Q: The target is an FBD domain-containing protein from the Fusarium incarnatum-equiseti species complex: MIFDHIDDILALPRQVLEKIWYFIFNFGDVGYDAKNGARDVTNEAIIRLAKALPNLRTVSLPSADKVGDEGFLALISNCPNLKLLEITPGSRSSSVTKITGKALDAFCAHLEWAPGLKQILIKNDESNKEFMKSVRELSKQREKLVVTLLKR

The starting design is a 94-residue minibinder: MRFELAPFIVPPDELPALREQADRIAAEVREHGGTATIRIDDDDATVRGRLTGRSKAEVRRSLRAVARVFLRGQDFTEAEIELVFEVLSIFRDD

A model of the two together, with the target as the first chain:
Amino acid sequence: MIFDHIDDILALPRQVLEKIWYFIFNFGDVGYDAKNGARDVTNEAIIRLAKALPNLRTVSLPSADKVGDEGFLALISNCPNLKLLEITPGSRSSSVTKITGKALDAFCAHLEWAPGLKQILIKNDESNKEFMKSVRELSKQREKLVVTLLKR
Amino acid sequence: MRFELAPFIVPPDELPALREQADRIAAEVREHGGTATIRIDDDDATVRGRLTGRSKAEVRRSLRAVARVFLRGQDFTEAEIELVFEVLSIFRDD
């Protein structure tokens, strides 16, 4: 179902896809069936999206319980104009995003990826020392980047 | 019948442009017979939105009006906008 929405986007002509700056997965109640949301979005779907939409500036994936390191890396490596990236879990899902320090370390190794990125919003455990080491190193390397860890 | 946006955060330097678009969105939705409420919280840069209407068709017309404002702001031509509405199922009347 959620894949049908990404497949719909990917059916657009390339010249239209190249104009898309924002991909925000929002959902709401439209009567009987509020099925749209990032809960069903997978790493594989995000990889396809990132490769098709190279000029994305903002990606917001609330309730993205299934998106982890692979999706994160696909976005930052394929979308050089990216400015804001939100990948946060649902209120009723696991307490943390599936993104680990490994993805942040890979980002540190690639200064050319998303050079204008200003904000990453994710949720993770601040007591995880290995993850927090990666966050600190990334923030040190990229002074204009804020990594926001959602606790709420 | 209503369609609500999940709250999302925008870069603070984009807030002034978004406020201008919110005014245009409200006007465009009213022109098509709907009601749009867009709230922007300056303290945390959070955007909340709601579209209401009497039917699914009326809400979808309002959703297309919202999308037109955003797509025009990104220099989409009217032909490109109509193609988006034809292709994406969220905009089609089913």

How does it sit?

A: Every structure and binding effect here is inferred by computation, not observed. The binder's opening strands and loops lie along the target's I24 to V30, L84 and L121. Its first helix reaches the target's Y22, K83 and K118, while the stretch from Q74 to S89 covers target residues between D8 and Y22.

Q: Binder E80, in the third helix, rests on the target's V16 and K19 and forms a salt bridge with that lysine. What does E80Y do?

A: It underperforms the starting design in silico, with no reliable pose. Tyrosine cannot supply the negative charge that pairs with K19, a likely reason. E80 stays.

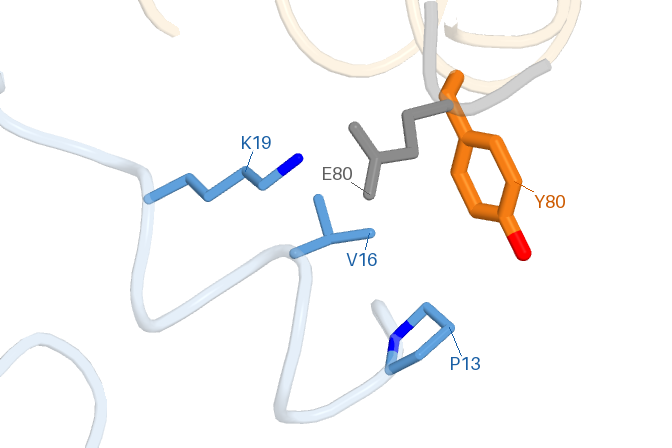
E80Y laid onto the earlier pose near P13, V16 and K19, with the old side chain gray, the new one orange and target residues blue. Each close-up shows one of several predicted models, with close polar atoms joined by dashes; the text follows the consensus of the predictions, so the two can differ.

Q: P11, in a binder loop, touches the target's L84. How does P11L fare?

A: The change is predicted to be beneficial, and this mutant becomes the incumbent. Leucine keeps the contact and also reaches the target's K83 and K118. Its longer side chain probably covers the nonpolar stems of those lysines.

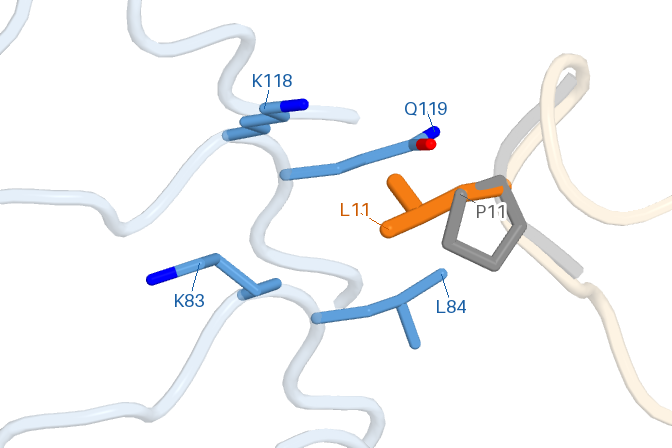
P11L with the target's K83, L84, K118 and Q119.

Q: L71, in the binder's second helix, lies against the target's M1. What about L71W?

A: This mutant underperforms in silico and cannot be placed with confidence. The large indole may not fit where leucine does, so L71 is kept.

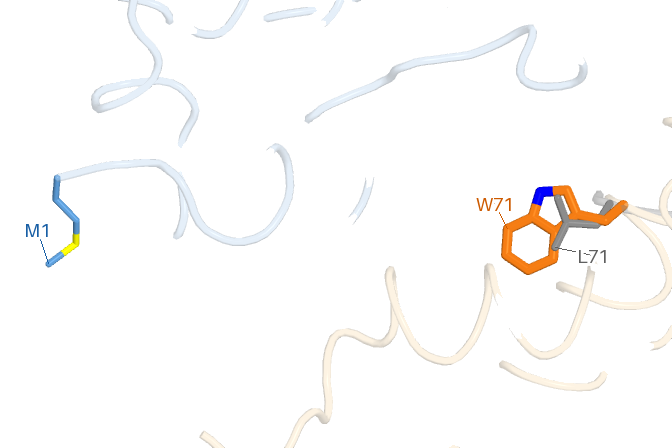
L71W beside the target's M1.

Q: Binder loop residue A6 touches the target's P62 and hydrogen-bonds through its backbone to N26, while E80 pairs with the target's K19. What happens with A6R and E80V together?

A: The pair is predicted to be strongly deleterious and is dropped. No dependable pose emerges. Valine gives up the salt bridge and arginine may crowd a small site, but their shares cannot be separated.

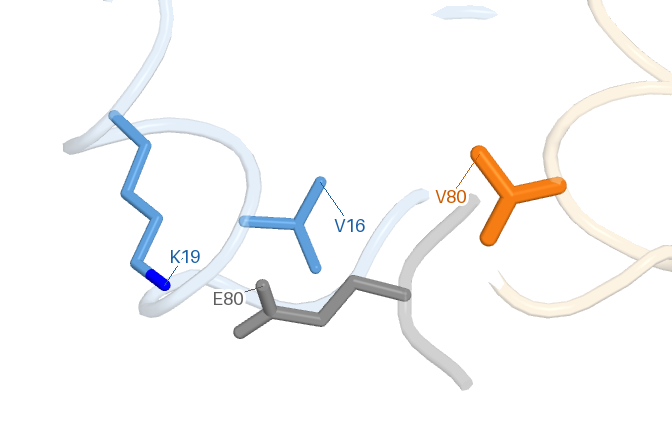
E80V laid onto the earlier pose near the target's V16 and K19.

Q: F8, on the binder's second strand, leans on the target's I24. How does F8I compare?

A: It is predicted to be neutral, so the incumbent stands. Isoleucine only grazes the target's I24 and N26, suggesting that the ring's packing contributes little.

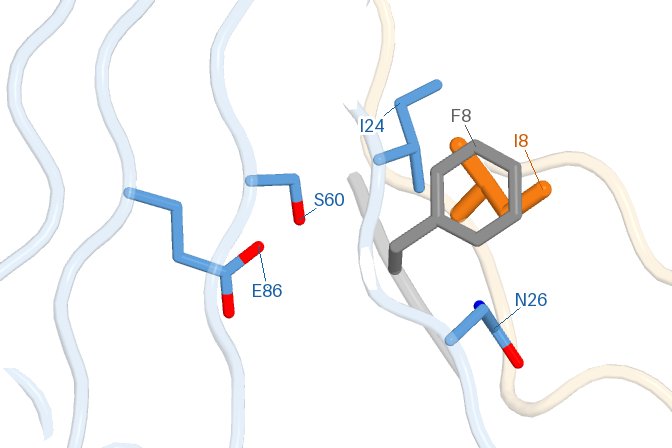
F8I with the target's I24, N26, S60 and E86.

Q: Its neighbour I9 contacts the target's L121. What if I9V is combined with E80L, at the position facing the target's V16 and K19?

A: In silico the mutant underperforms by a wide margin and has no trustworthy pose. I9V is not isolated, but aromatic and aliphatic replacements for E80 have now both appeared in poorer designs, consistent with a need for its charge. Neither change is kept.

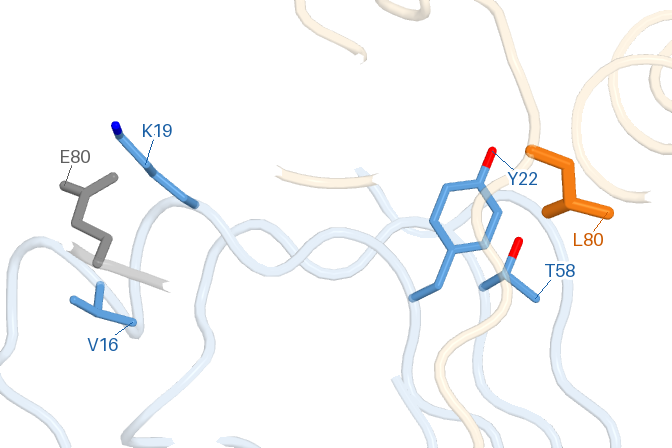
E80L laid onto the earlier pose near the target's V16, K19, Y22 and T58.

Q: F3, on the binder's first strand, sits against the target's G28. E14, in the first helix, touches and hydrogen-bonds to the target's Y22. What comes of F3T with E14I?

A: A large deleterious effect is predicted, with the placement left uncertain, and both are discarded. Threonine probably cannot cover the target's loop as a ring does, and isoleucine has no side-chain hydrogen bond to offer. Either could be responsible.

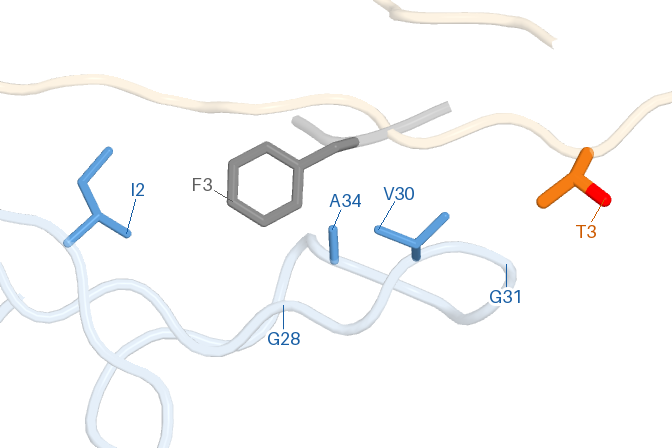
F3T laid onto the earlier pose near the target's I2, G28, V30, G31 and A34.

Q: With F3 still on the target's G28 and I9 on its L121, what do F3Y and I9S do?

A: Together they outperform the incumbent in silico and are carried forward. Y3 hydrogen-bonds to the backbone of the target's N26 and F27 and lies against F27, G28 and N36. S9 still touches the target's L121 and bonds to E86 through both backbone and side chain. Elsewhere, binder Q74 gains packing on the target's Y22 and binder L88 on L12, while E14 loses its bond to Y22. Both new hydroxyls find polar partners, which plausibly helps, though neither earns the credit alone.

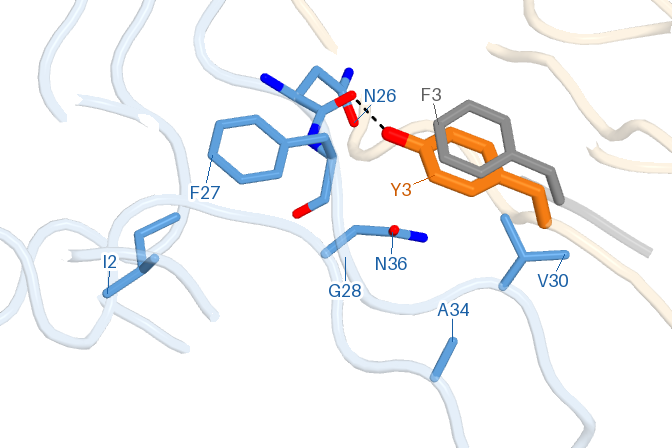
F3Y with the target's I2, N26, F27, G28, V30, A34 and N36.

Q: Binder M1 touches the target's G31, and S9 has those contacts with E86 and L121. How about M1K plus S9L?

A: This mutant underperforms heavily in silico, yields no convincing pose and is set aside. Leucine would lose the side-chain bond and put nonpolar bulk beside the target's E86. Yet isoleucine is tolerated there in the starting design, so shape or M1K may also matter.

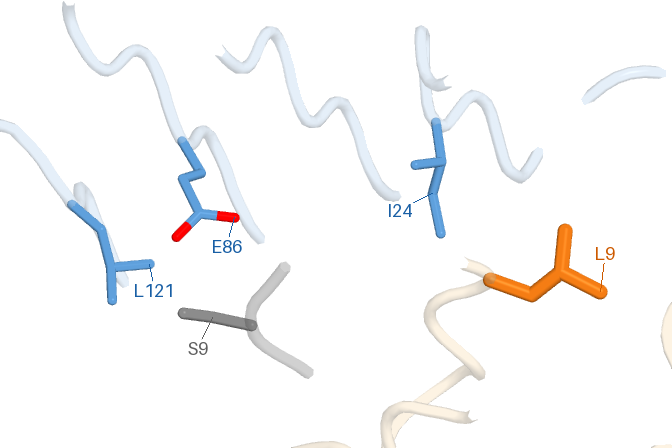
S9L laid onto the earlier pose near the target's I24, E86 and L121.

Q: Binder E4 has no lasting target contact in the incumbent, and loop residue L5 rests on the target's N26. What is predicted for E4D and L5I?

A: A neutral result, so neither is adopted. D4 makes a backbone hydrogen bond to the target's N36 and I5 stays on N26, while binder Q74 slips off Y22. Both changes preserve the side chain's chemistry, which may be why little shifts.

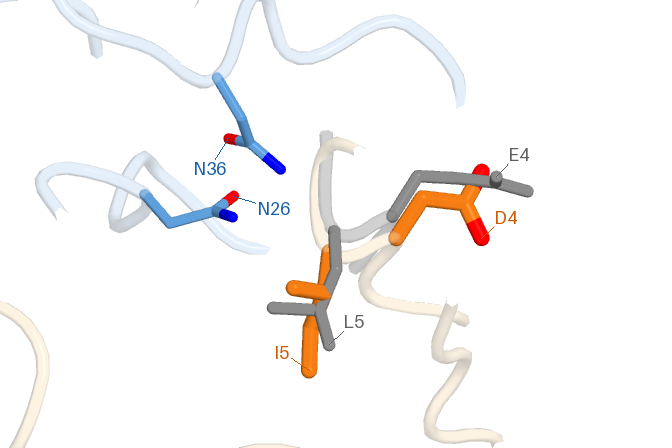
L5I and E4D with the target's N26 and N36.

Q: R2, on the binder's first strand, only brushes the target's G31. What if R2M joins L5A, which shortens the residue on the target's N26?

A: The mutant is level with the incumbent in silico and does not replace it. M2 skims the target's V30, A5 hardly reaches N26, and binder Q74 again leaves Y22. Neither original side chain seems essential.

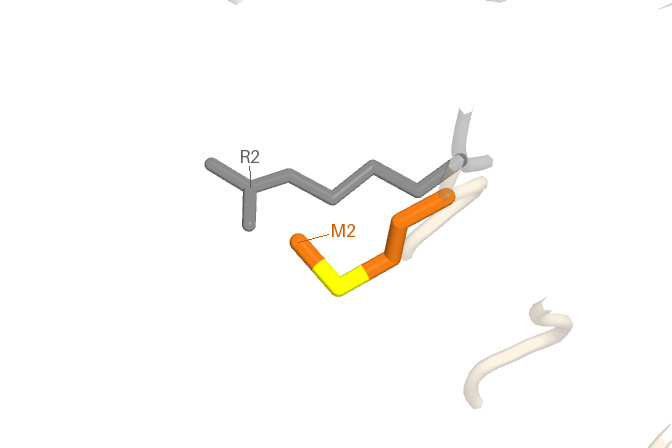
R2M, with no target residue close enough to be drawn.

Q: Binder V87, in the third helix, contacts the target's L12. How does V87A fare with L5N, again at the position on N26?

A: These are predicted to be neutral and are not retained. A87 and N5 keep the same partners. Binder M1 gains the target's Y32 and E14 regains its bond to Y22, but Q74 loses packing on Y22, L88 leaves L12, and S89 loses its backbone bond to D8. The gains and losses may offset each other.

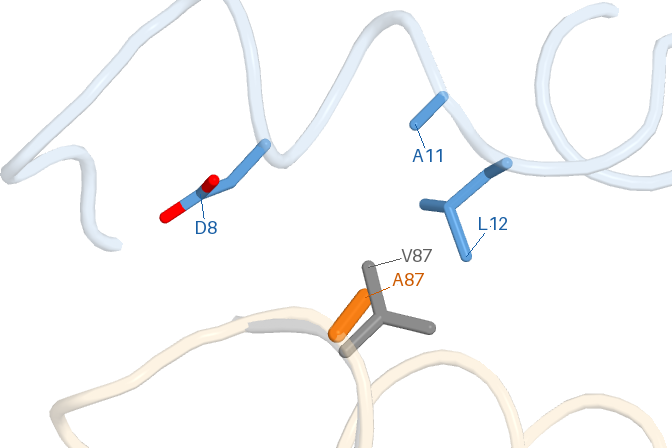
V87A with the target's D8, A11 and L12.

Q: Binder Y3 bonds to the target's N26 and F27 backbone, and S9 to its E86. What do Y3F and S9T do?

A: The predicted effect is neutral, leaving the incumbent in place. F3 loses those bonds and packs only on the target's N36, and binder Q74 comes off Y22. T9 retains the target's E86 and L121 and adds a bond to R152. Either the tyrosine hydroxyl is dispensable or threonine compensates for it.

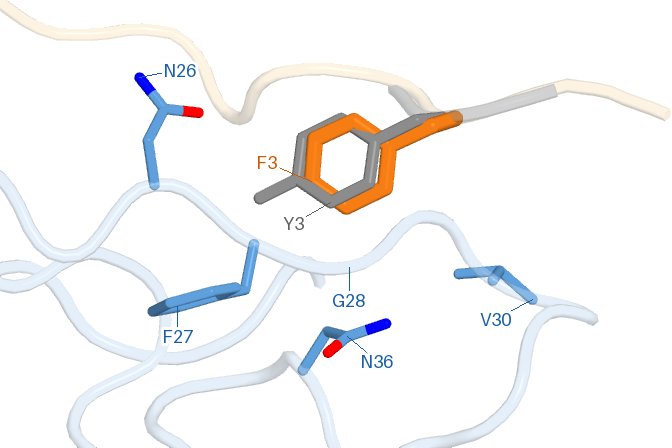
Y3F with the target's N26, F27, G28, V30 and N36.

Q: Binder R2 grazes the target's G31, and L18, in the first helix, has no steady contact. What about R2F with L18R?

A: The pair is predicted to be beneficial and becomes the incumbent. F2 only skims the target's G31 and Y32, while R18 lies against Y22. Binder L83 picks up the target's L12, although L88 leaves it, Y3 leaves G28, and S89 loses a bond to D8. Arginine's reach to the aromatic ring is a plausible gain, but L18R is not isolated.

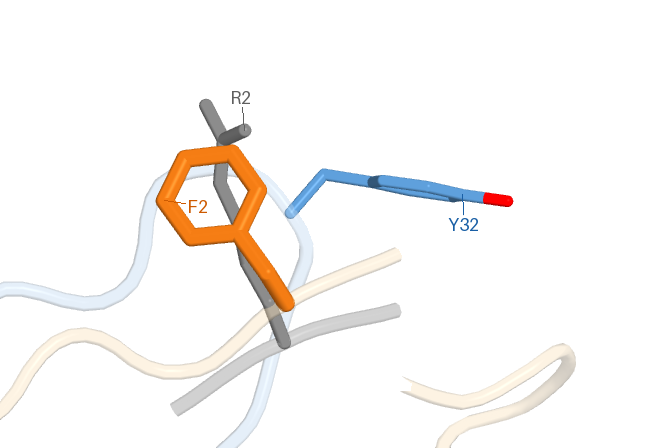
R2F beside the target's Y32.

Q: V59, in the binder's second helix, packs against the target's V30, and L5 against N26. How do L5N and V59Q do?

A: They underperform badly in silico, without a credible pose, and are dropped. Since L5N appears in an earlier neutral mutant, suspicion falls on V59Q, which puts a longer, polar group into a valine-to-valine contact.

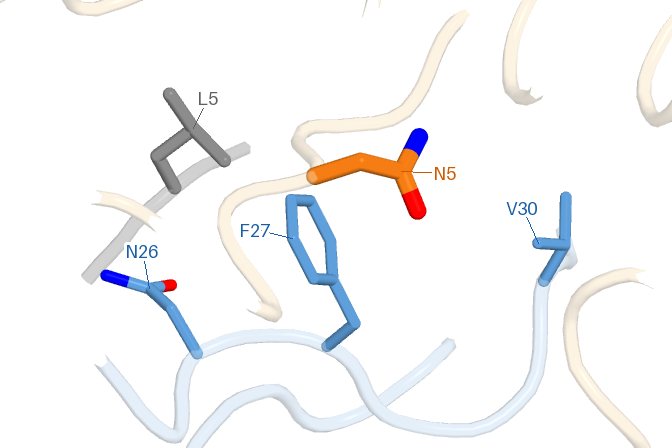
L5N laid onto the earlier pose near the target's N26, F27 and V30.

Q: Two binder loop residues: F76 covers the target's V16, K19 and I20, and L88 touches its D8 and I9. What follows from F76S and L88F?

A: The prediction is strongly deleterious, so the incumbent holds. S76 scarcely reaches the target's K19, F88 keeps only I9, and binder L83 loses L12. Uncovering the hydrophobic patch under F76 is a likely cost, though L88F may contribute.

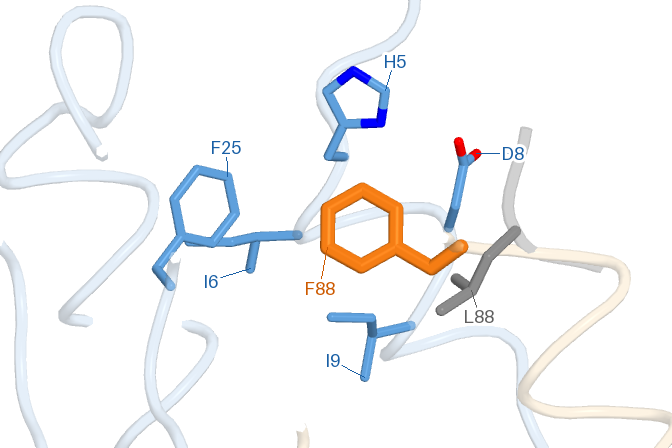
L88F with the target's H5, I6, D8, I9 and F25.

Q: Q74, in the binder's second helix, packs on the target's W21 and Y22 and hydrogen-bonds to their backbone. How does Q74M compare?

A: It is neutral in silico and is not taken up. Methionine gives up the bonds and lies on the target's I20 and W21, while binder E80 loses its packing on K19. Nonpolar contact apparently substitutes for the polar one.

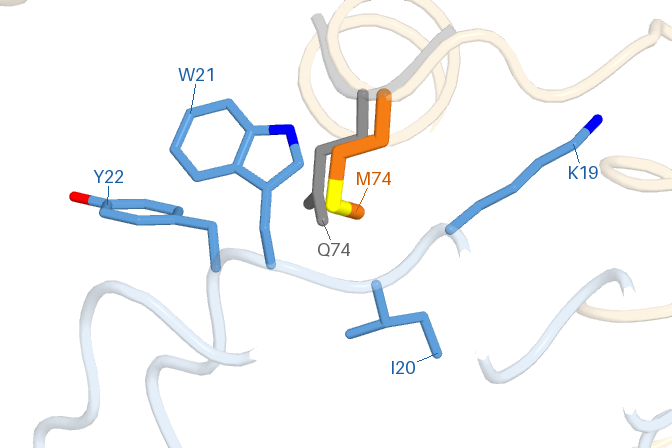
Q74M with the target's K19, I20, W21 and Y22.

Q: Binder E4 now has a backbone bond to the target's N36, while A6 has one to N26 and touches P62. What do E4R and A6I do?

A: The mutant underperforms in silico and is not kept. The pose shifts: R4 touches the target's N26 and forms a salt bridge with D33, and I6 just brushes I2 and N26. Binder S89 gains a bond to the target's D8 and I90 meets the target's F3. However, L5 leaves N26, and S9 loses its backbone bond to E86 and a bond to R152. Bulk at position 6 may displace this stretch, though E4R could too.

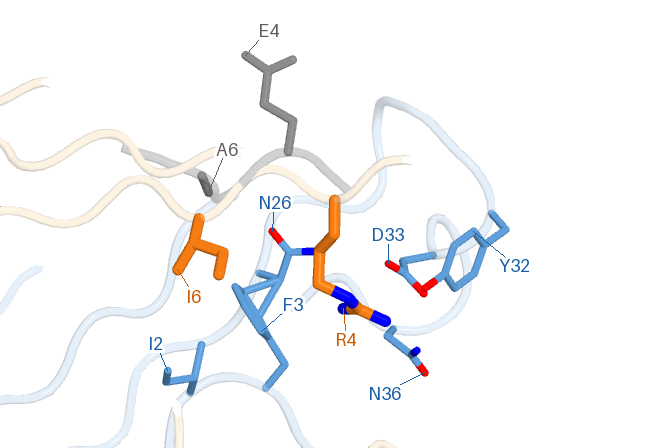
E4R and A6I, with the old binder laid onto the new pose, near the target's I2, F3, N26, Y32, D33 and N36.

Q: Which design is best overall?

A: The one carrying R2F, F3Y, I9S, P11L and L18R. It far outperforms the start in silico and has a confidently predicted interface: MFYELAPFSVLPDELPARREQADRIAAEVREHGGTATIRIDDDDATVRGRLTGRSKAEVRRSLRAVARVFLRGQDFTEAEIELVFEVLSIFRDD

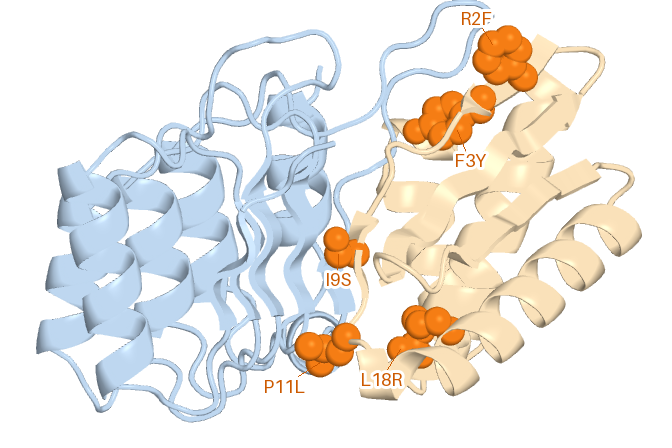
The final complex, target pale blue and binder pale orange, with side chains that differ from the start as orange spheres.

Q: What does this target want from a binder?

A: The predictions favor leucine at binder position 11, against the target's L84 and K118, and glutamate at 80, paired with its K19. These have the most direct support.

From combined changes, they also favor an aromatic ring at binder position 3 by the target's N26 to G28 loop, serine or threonine at 9 facing E86, and arginine at 18 on Y22, accompanied by phenylalanine at 2. Binder V59 on the target's V30, F76 over V16 and I20, and a small residue at 6 look worth preserving. Binder positions 5, 8, 74 and 87 appear more forgiving.

The predictions argue against removing the charge at 80 or placing tryptophan at 71. Less certainly, they discourage bulk at 6, leucine at 9, and polar replacements at 59 or 76.